Engineer: The target is a bacterial ACT domain-containing protein: MAVKQISVLLGNVPGSFAKLTHILDSEDISTKAVSAASTAEDSTVRLVVNDPERAAAILKSFNFKIEVTPVLAVEVPLHAGGMNAILKPLSKAEINIHYLYTTINRIGKETILIIGVDKLEEAKKILTQNWINLIYDEIYSIP

The starting minibinder has 63 residues: GEEELLEAAKARVKEFLSLMKEYNIPEAEFVIYVDLPDGTVRVYANIQKIGDGYKVVLEVKRN

The predicted pose of the binder on its target:
Amino acid sequence: MAVKQISVLLGNVPGSFAKLTHILDSEDISTKAVSAASTAEDSTVRLVVNDPERAAAILKSFNFKIEVTPVLAVEVPLHAGGMNAILKPLSKAEINIHYLYTTINRIGKETILIIGVDKLEEAKKILTQNWINLIYDEIYSIP
Amino acid sequence: GEEELLEAAKARVKEFLSLMKEYNIPEAEFVIYVDLPDGTVRVYANIQKIGDGYKVVLEVKRN
């Protein structure tokens, strides 16, 4: 069981990100986490939304090139070193971490970290063995 | 006050960067909202590995 991320390839089309966000808003799709950073050649937006299957169907109907990818969603411990408590076990197990992003977070509130990894099932086992709280379908209904 | 919350946000960015360097993580992006009595401050950070170093884009906006 894993969190579904939608990756949307925007290319070099001006206004395509604004079009994407407008479509999601008009379809009442709530974005839980977004990573909009692009590489030099690719404009890719990573999304975690409240209804990934419906969102994927809608975006395909508007001819967006998308990919649905399983990712980790992890509750960050509130104590100092909480981020390291997540990342250290993954690194020790030689799991490649491709990217990190978060849900929208506020100081003093819970933060959920989205992690793209190469070995998802192994990463889940390692984090569970280290008492890290994995978030599954709950992410789709967070405020 | 505002100075303490902005320093906390900067500290969070520095923590991300330090861990990314330690664990060779190439990319991170996040937004932190700081709620103040007279408005909200948005702290955006994007951190990308480029060559042997890291590029940090930091944007602080008050609404």

Where do they meet?

Analyst: The binder's first strand pairs with the target backbone at L100, N105 and I107. Its first helix and the following loop set F16, L19, Y23 and I25 against a largely hydrophobic patch around target M83, L87 and L100. All structures and binding changes here are computed, with none measured.

Engineer: With the start as our working design, how does E27A fare?

Analyst: About equally, by prediction. Binder E27, on the first strand, forms a salt bridge with target R46. Alanine gives that up but keeps the contact with target Y99 and the backbone hydrogen bond to L100, so the bridge appears dispensable. The working design keeps E27.

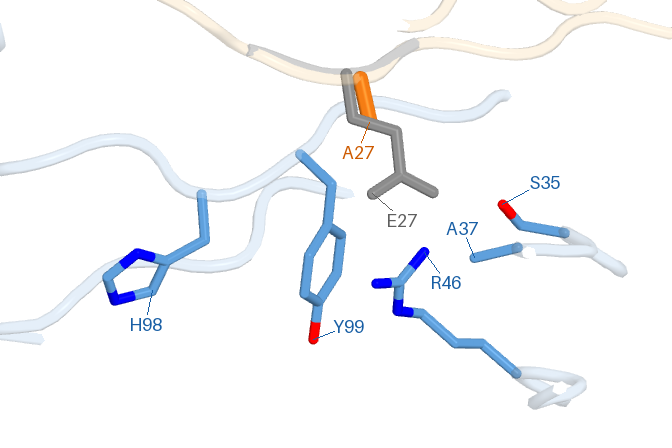
E27A near target R46, H98 and Y99, with the old side chain gray, the new one orange and target residues blue. Each close-up shows one of several predicted models, with close polar atoms joined by dashes; the text counts only contacts that most of the models share.

Engineer: If the working design acquires E29P, which way does binding move?

Analyst: Sharply downward, the prediction says. Binder E29, in the same strand, hydrogen-bonds to target S35, A36 and A37 and pairs its backbone with L100. With proline, no reliable complex emerges. Proline lacks an amide hydrogen and probably disrupts the strand pairing, and the mutation is dropped.

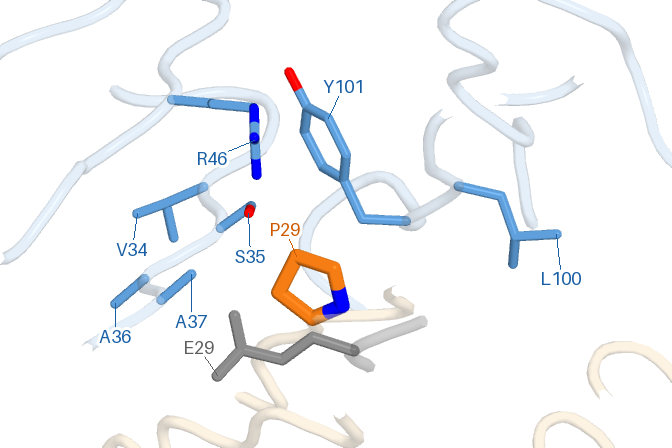
E29P beside target S35, A36, A37 and L100.

Engineer: What does E29A do to binding?

Analyst: It greatly strengthens predicted binding. The glutamate's side-chain hydrogen bonds go, but alanine still touches target S35, and its backbone now pairs with T102 as well as L100. Binder Y44 and N46 also gain hydrogen bonds to the backbone of target A36. A small side chain plausibly lets the chains settle closer. E29A enters the working design.

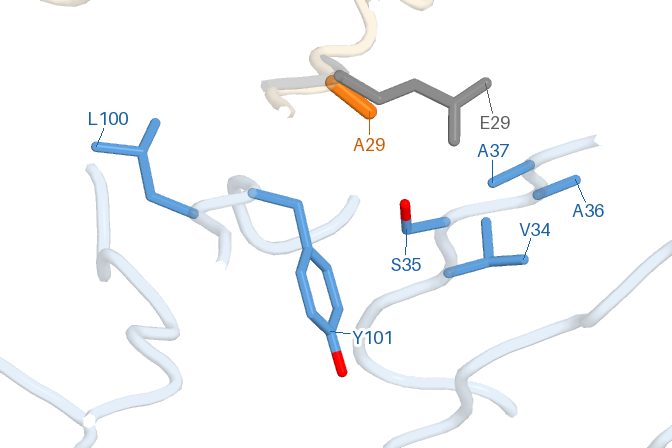
E29A beside target S35, A36, L100 and Y101.

Engineer: Does N63Y tighten or loosen the complex?

Analyst: Neither, in the model. This is the binder's last residue, and neither asparagine nor tyrosine makes lasting contact with the target from there. N63 stays.

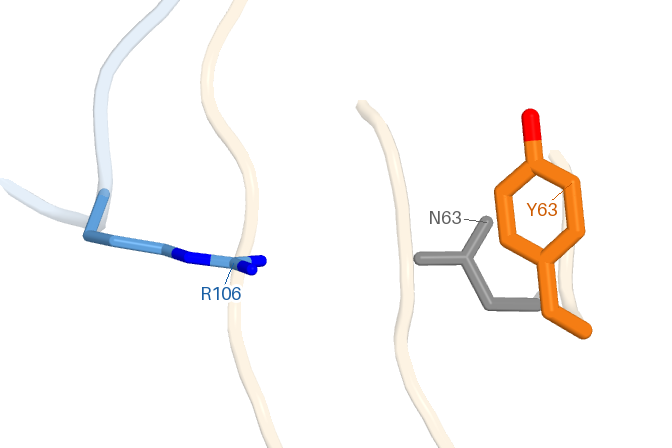
N63Y shown with target R106.

Engineer: Is Y33H bad news for binding?

Analyst: No, it is predicted to be good news. Binder Y33, on the first strand, lies against target I104, N105 and R106. Histidine still touches I104 and R106, pairs its backbone with N105 and adds a hydrogen bond to R106. Binder V31 also pairs with target N105, while binder R42 reaches target I104, close to the like charge of R106. The smaller polar ring may fit this loop better. Y33H is carried forward.

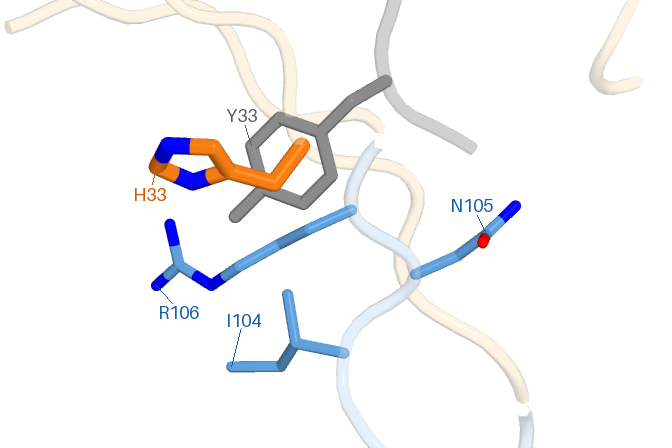
Y33H against target I104, N105 and R106.

Engineer: Is I25K an improvement over the working design?

Analyst: No, it is a large predicted step backward. Binder I25, in the loop after the first helix, nestles against target L87, I97 and L100. The lysine design has no dependable docked structure, probably because burying a charge among those hydrocarbon side chains is costly. I25 stays.

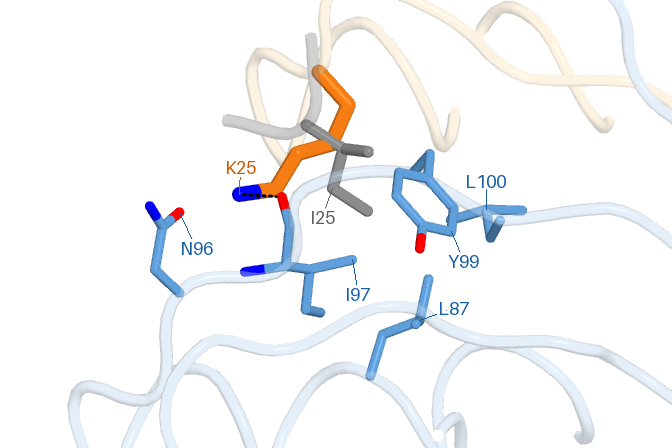
I25K among target L87, I97 and L100.

Engineer: How does A28W fare against the target?

Analyst: Much the same, as computed. Binder A28, on the first strand, touches only target L100, whereas tryptophan also reaches M83 and L87. However, binder F16 loses target L100 and binder L19 loses target N84, so the ring may simply trade one kind of packing for another. A28 stays.

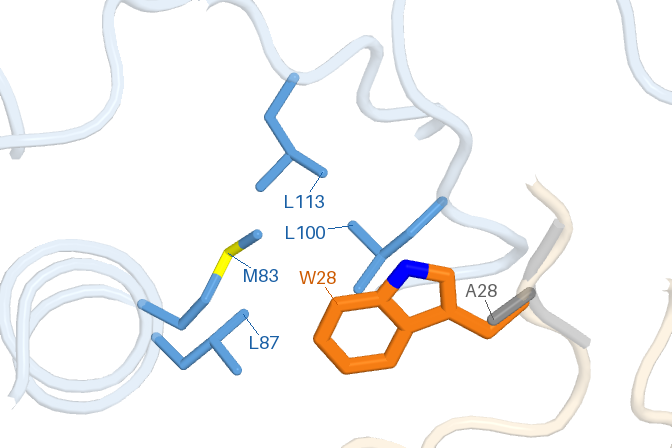
A28W near target M83, L87, L100 and L113.

Engineer: Suppose the working design takes E59T. Where does binding go?

Analyst: Probably nowhere; the prediction is flat. Binder E59, on the third strand, hydrogen-bonds to target S38, and threonine has no stable contact. New packing elsewhere, including binder N46 on target A36 and binder Q48 on target A37, may compensate. E59 is retained.

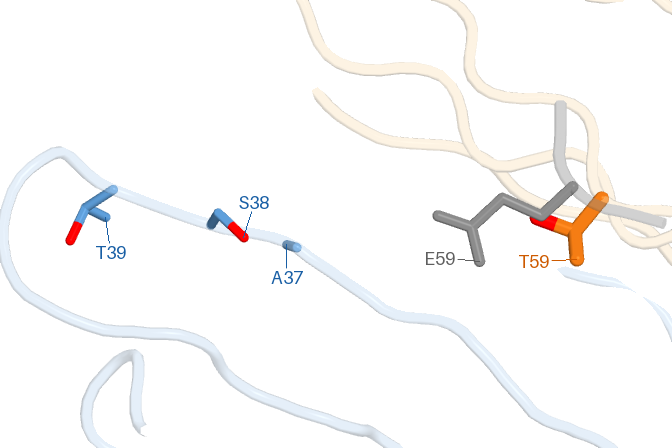
E59T near target A37, S38 and T39.

Engineer: What effect does F30D have?

Analyst: Nothing notable; predicted binding holds steady. Binder F30, on the first strand, only grazes target T102. Aspartate hydrogen-bonds to target T102 and N105, while binder H33 loses its bond to target R106. The position seems to accept either chemistry, and F30 stays.

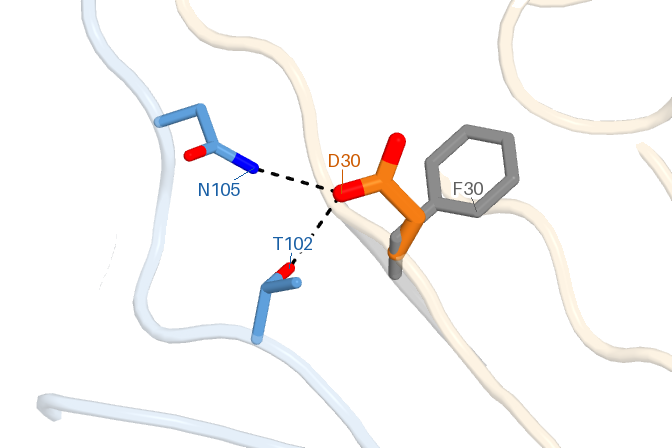
F30D beside target T102 and N105.

Engineer: Is the complex tighter or looser with D35N?

Analyst: The modelled complex is about as tight as before. In the working design, binder D35 on the first strand only brushes target R106, and asparagine makes no persistent contact. The charge apparently contributes little, and the mutation is left out.

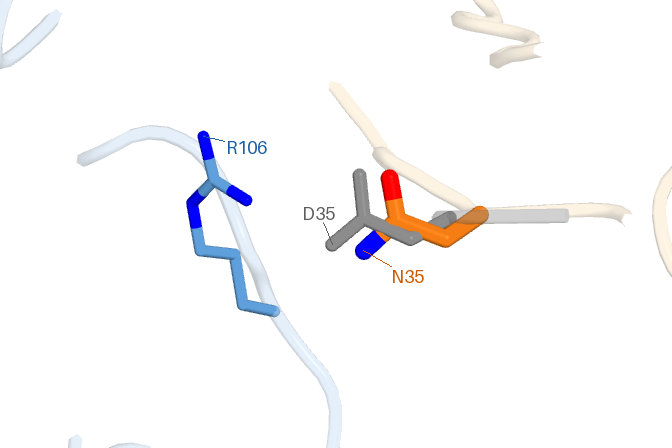
D35N near target R106.

Engineer: Does A29W spell trouble for binding?

Analyst: Yes, binding is predicted to weaken. Tryptophan keeps alanine's backbone bonds to target L100 and T102 and extends its packing from S35 to V34 and A36, while binder R42 leaves target I104. Accommodating the bulky ring may cost more than the added contacts return. A29 stays.

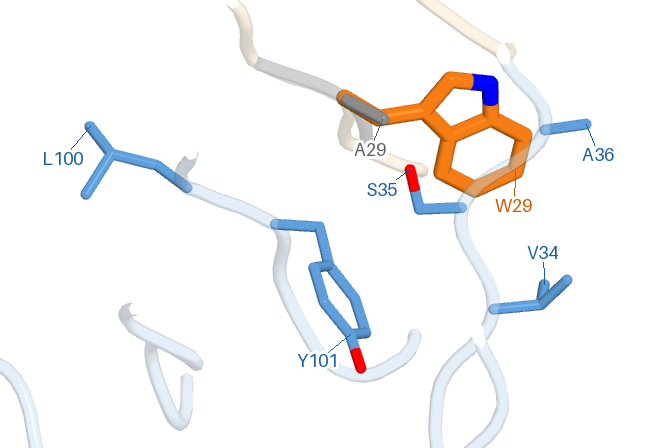
A29W against target V34, S35, A36 and L100.

Engineer: Does R42Y improve on the working design?

Analyst: Yes, it is a predicted improvement. Binder R42, on the second strand, rests on target I104 but puts a positive charge near target R106. Tyrosine hardly reaches I104, so relief of repulsion is the likelier explanation. Elsewhere, binder A8 gains contact with target I107, and binder H33 shifts its packing from target I104 to N105 and loses a hydrogen bond to R106. R42Y is carried forward.

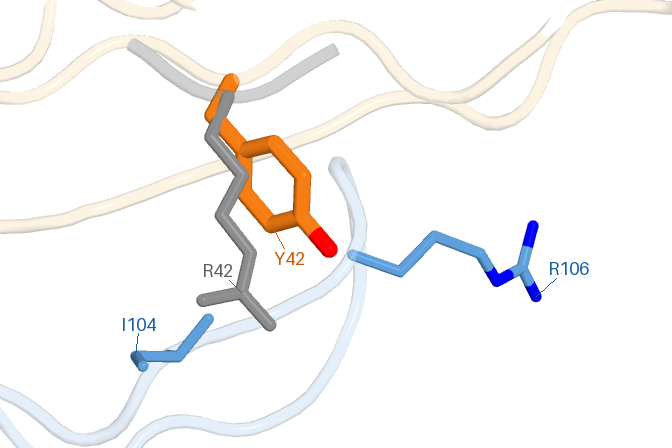
R42Y near target I104 and R106.

Engineer: How does E15S compare?

Analyst: It is expected to bind about equally. Binder E15, on the first helix, has only a glancing contact with target M83, and serine has none that lasts, so there seems little to lose. E15 remains.

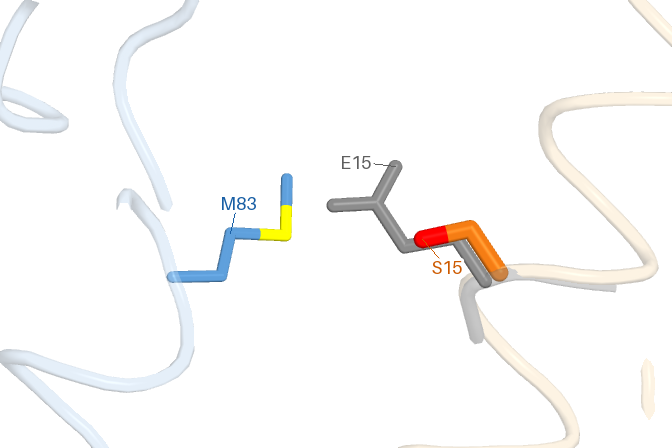
E15S near target M83.

Engineer: Which way would N46F move binding?

Analyst: Neither way, according to the model. Binder N46, on the second strand, hydrogen-bonds to the backbone of target A36. Phenylalanine instead lies against S35 and A36, apparently an even exchange of a polar bond for packing. N46 stays.

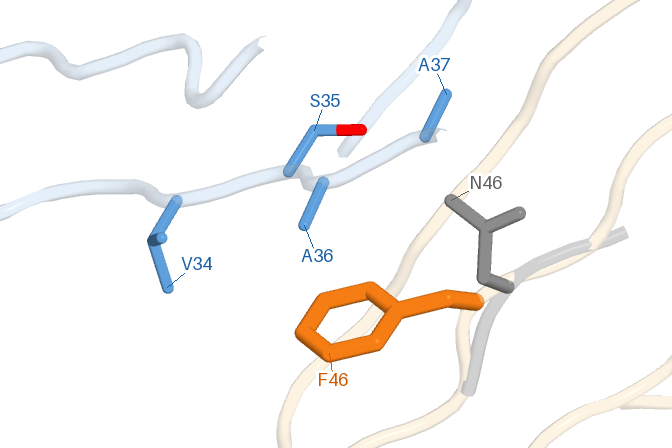
N46F beside target V34, S35, A36 and A37.

Engineer: What does V34M do to binding?

Analyst: Predicted binding holds level. At this first-strand position, valine and methionine both contact target I107, and the longer side chain finds no new partner. V34 is kept.

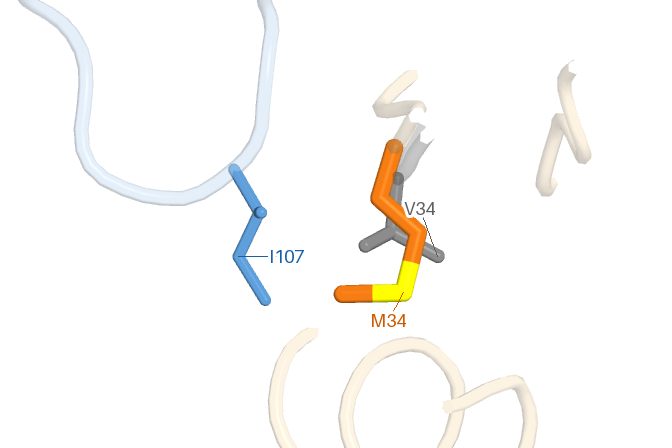
V34M against target I107.

Engineer: Does A29V tighten or loosen the complex?

Analyst: It loosens the modelled complex greatly. Valine keeps alanine's contact with target S35 and its backbone bonds, and adds target Y101. But binder F16 loses target M83 and L100, and binder A8 loses target I107. Branching right beside the backbone may crowd this spot and displace the helix, which could explain why valine does even worse than tryptophan, whose bulk begins farther out. A29 stays.

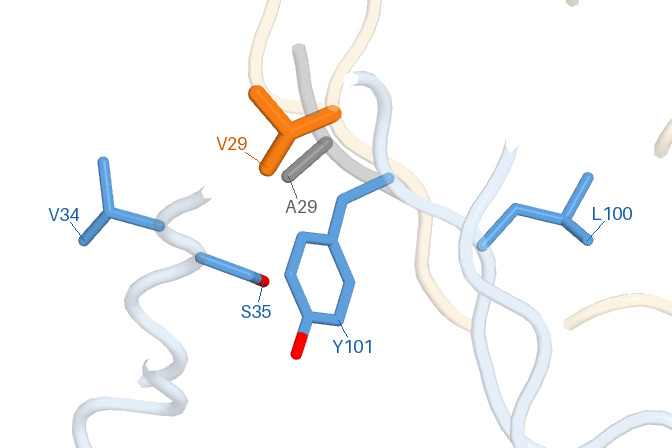
A29V among target V34, S35, L100 and Y101.

Engineer: Which design comes out best overall?

Analyst: E29A+Y33H+R42Y, which has a confidently modelled interface and is predicted to bind far better than the start: GEEELLEAAKARVKEFLSLMKEYNIPEAAFVIHVDLPDGTVYVYANIQKIGDGYKVVLEVKRN

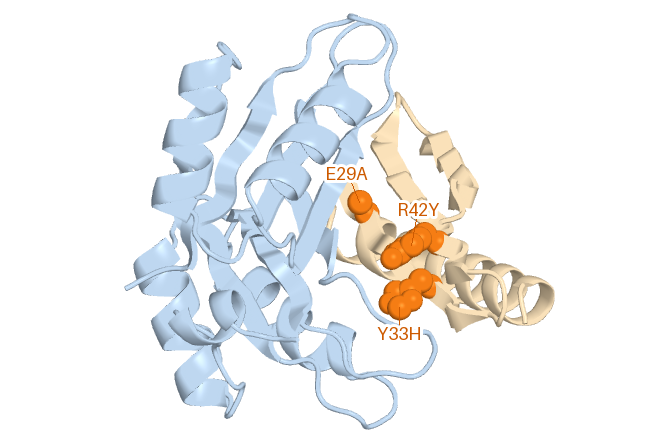
The whole final complex, with the target pale blue, the binder pale orange and the side chains of E29A+Y33H+R42Y as orange spheres.

Engineer: What does this target want from a binder?

Analyst: The predictions favor a strand whose backbone, at binder positions 27, 29, 31 and 33, pairs with target L100, T102, N105 and I107. Position 29 does best with alanine: glutamate, proline, valine and tryptophan all fall short, suggesting a need for a small side chain and a free backbone amide. Alongside it, binder F16, L19, Y23 and I25 cover the hydrophobic patch formed by target M83, L87, I97 and L100. Of those, only position 25 is varied, and it argues for keeping a hydrophobic side chain and avoiding lysine.

Near target R106, the predictions prefer histidine to tyrosine at binder position 33, and neutral tyrosine to arginine at 42, so positive charge there looks worth avoiding. The mutations at binder positions 15, 27, 28, 30, 34, 35, 46, 59 and 63 make little computed difference. Extra contacts alone do not raise predicted affinity; close strand pairing, an intact hydrophobic patch and freedom from charge repulsion appear to matter more.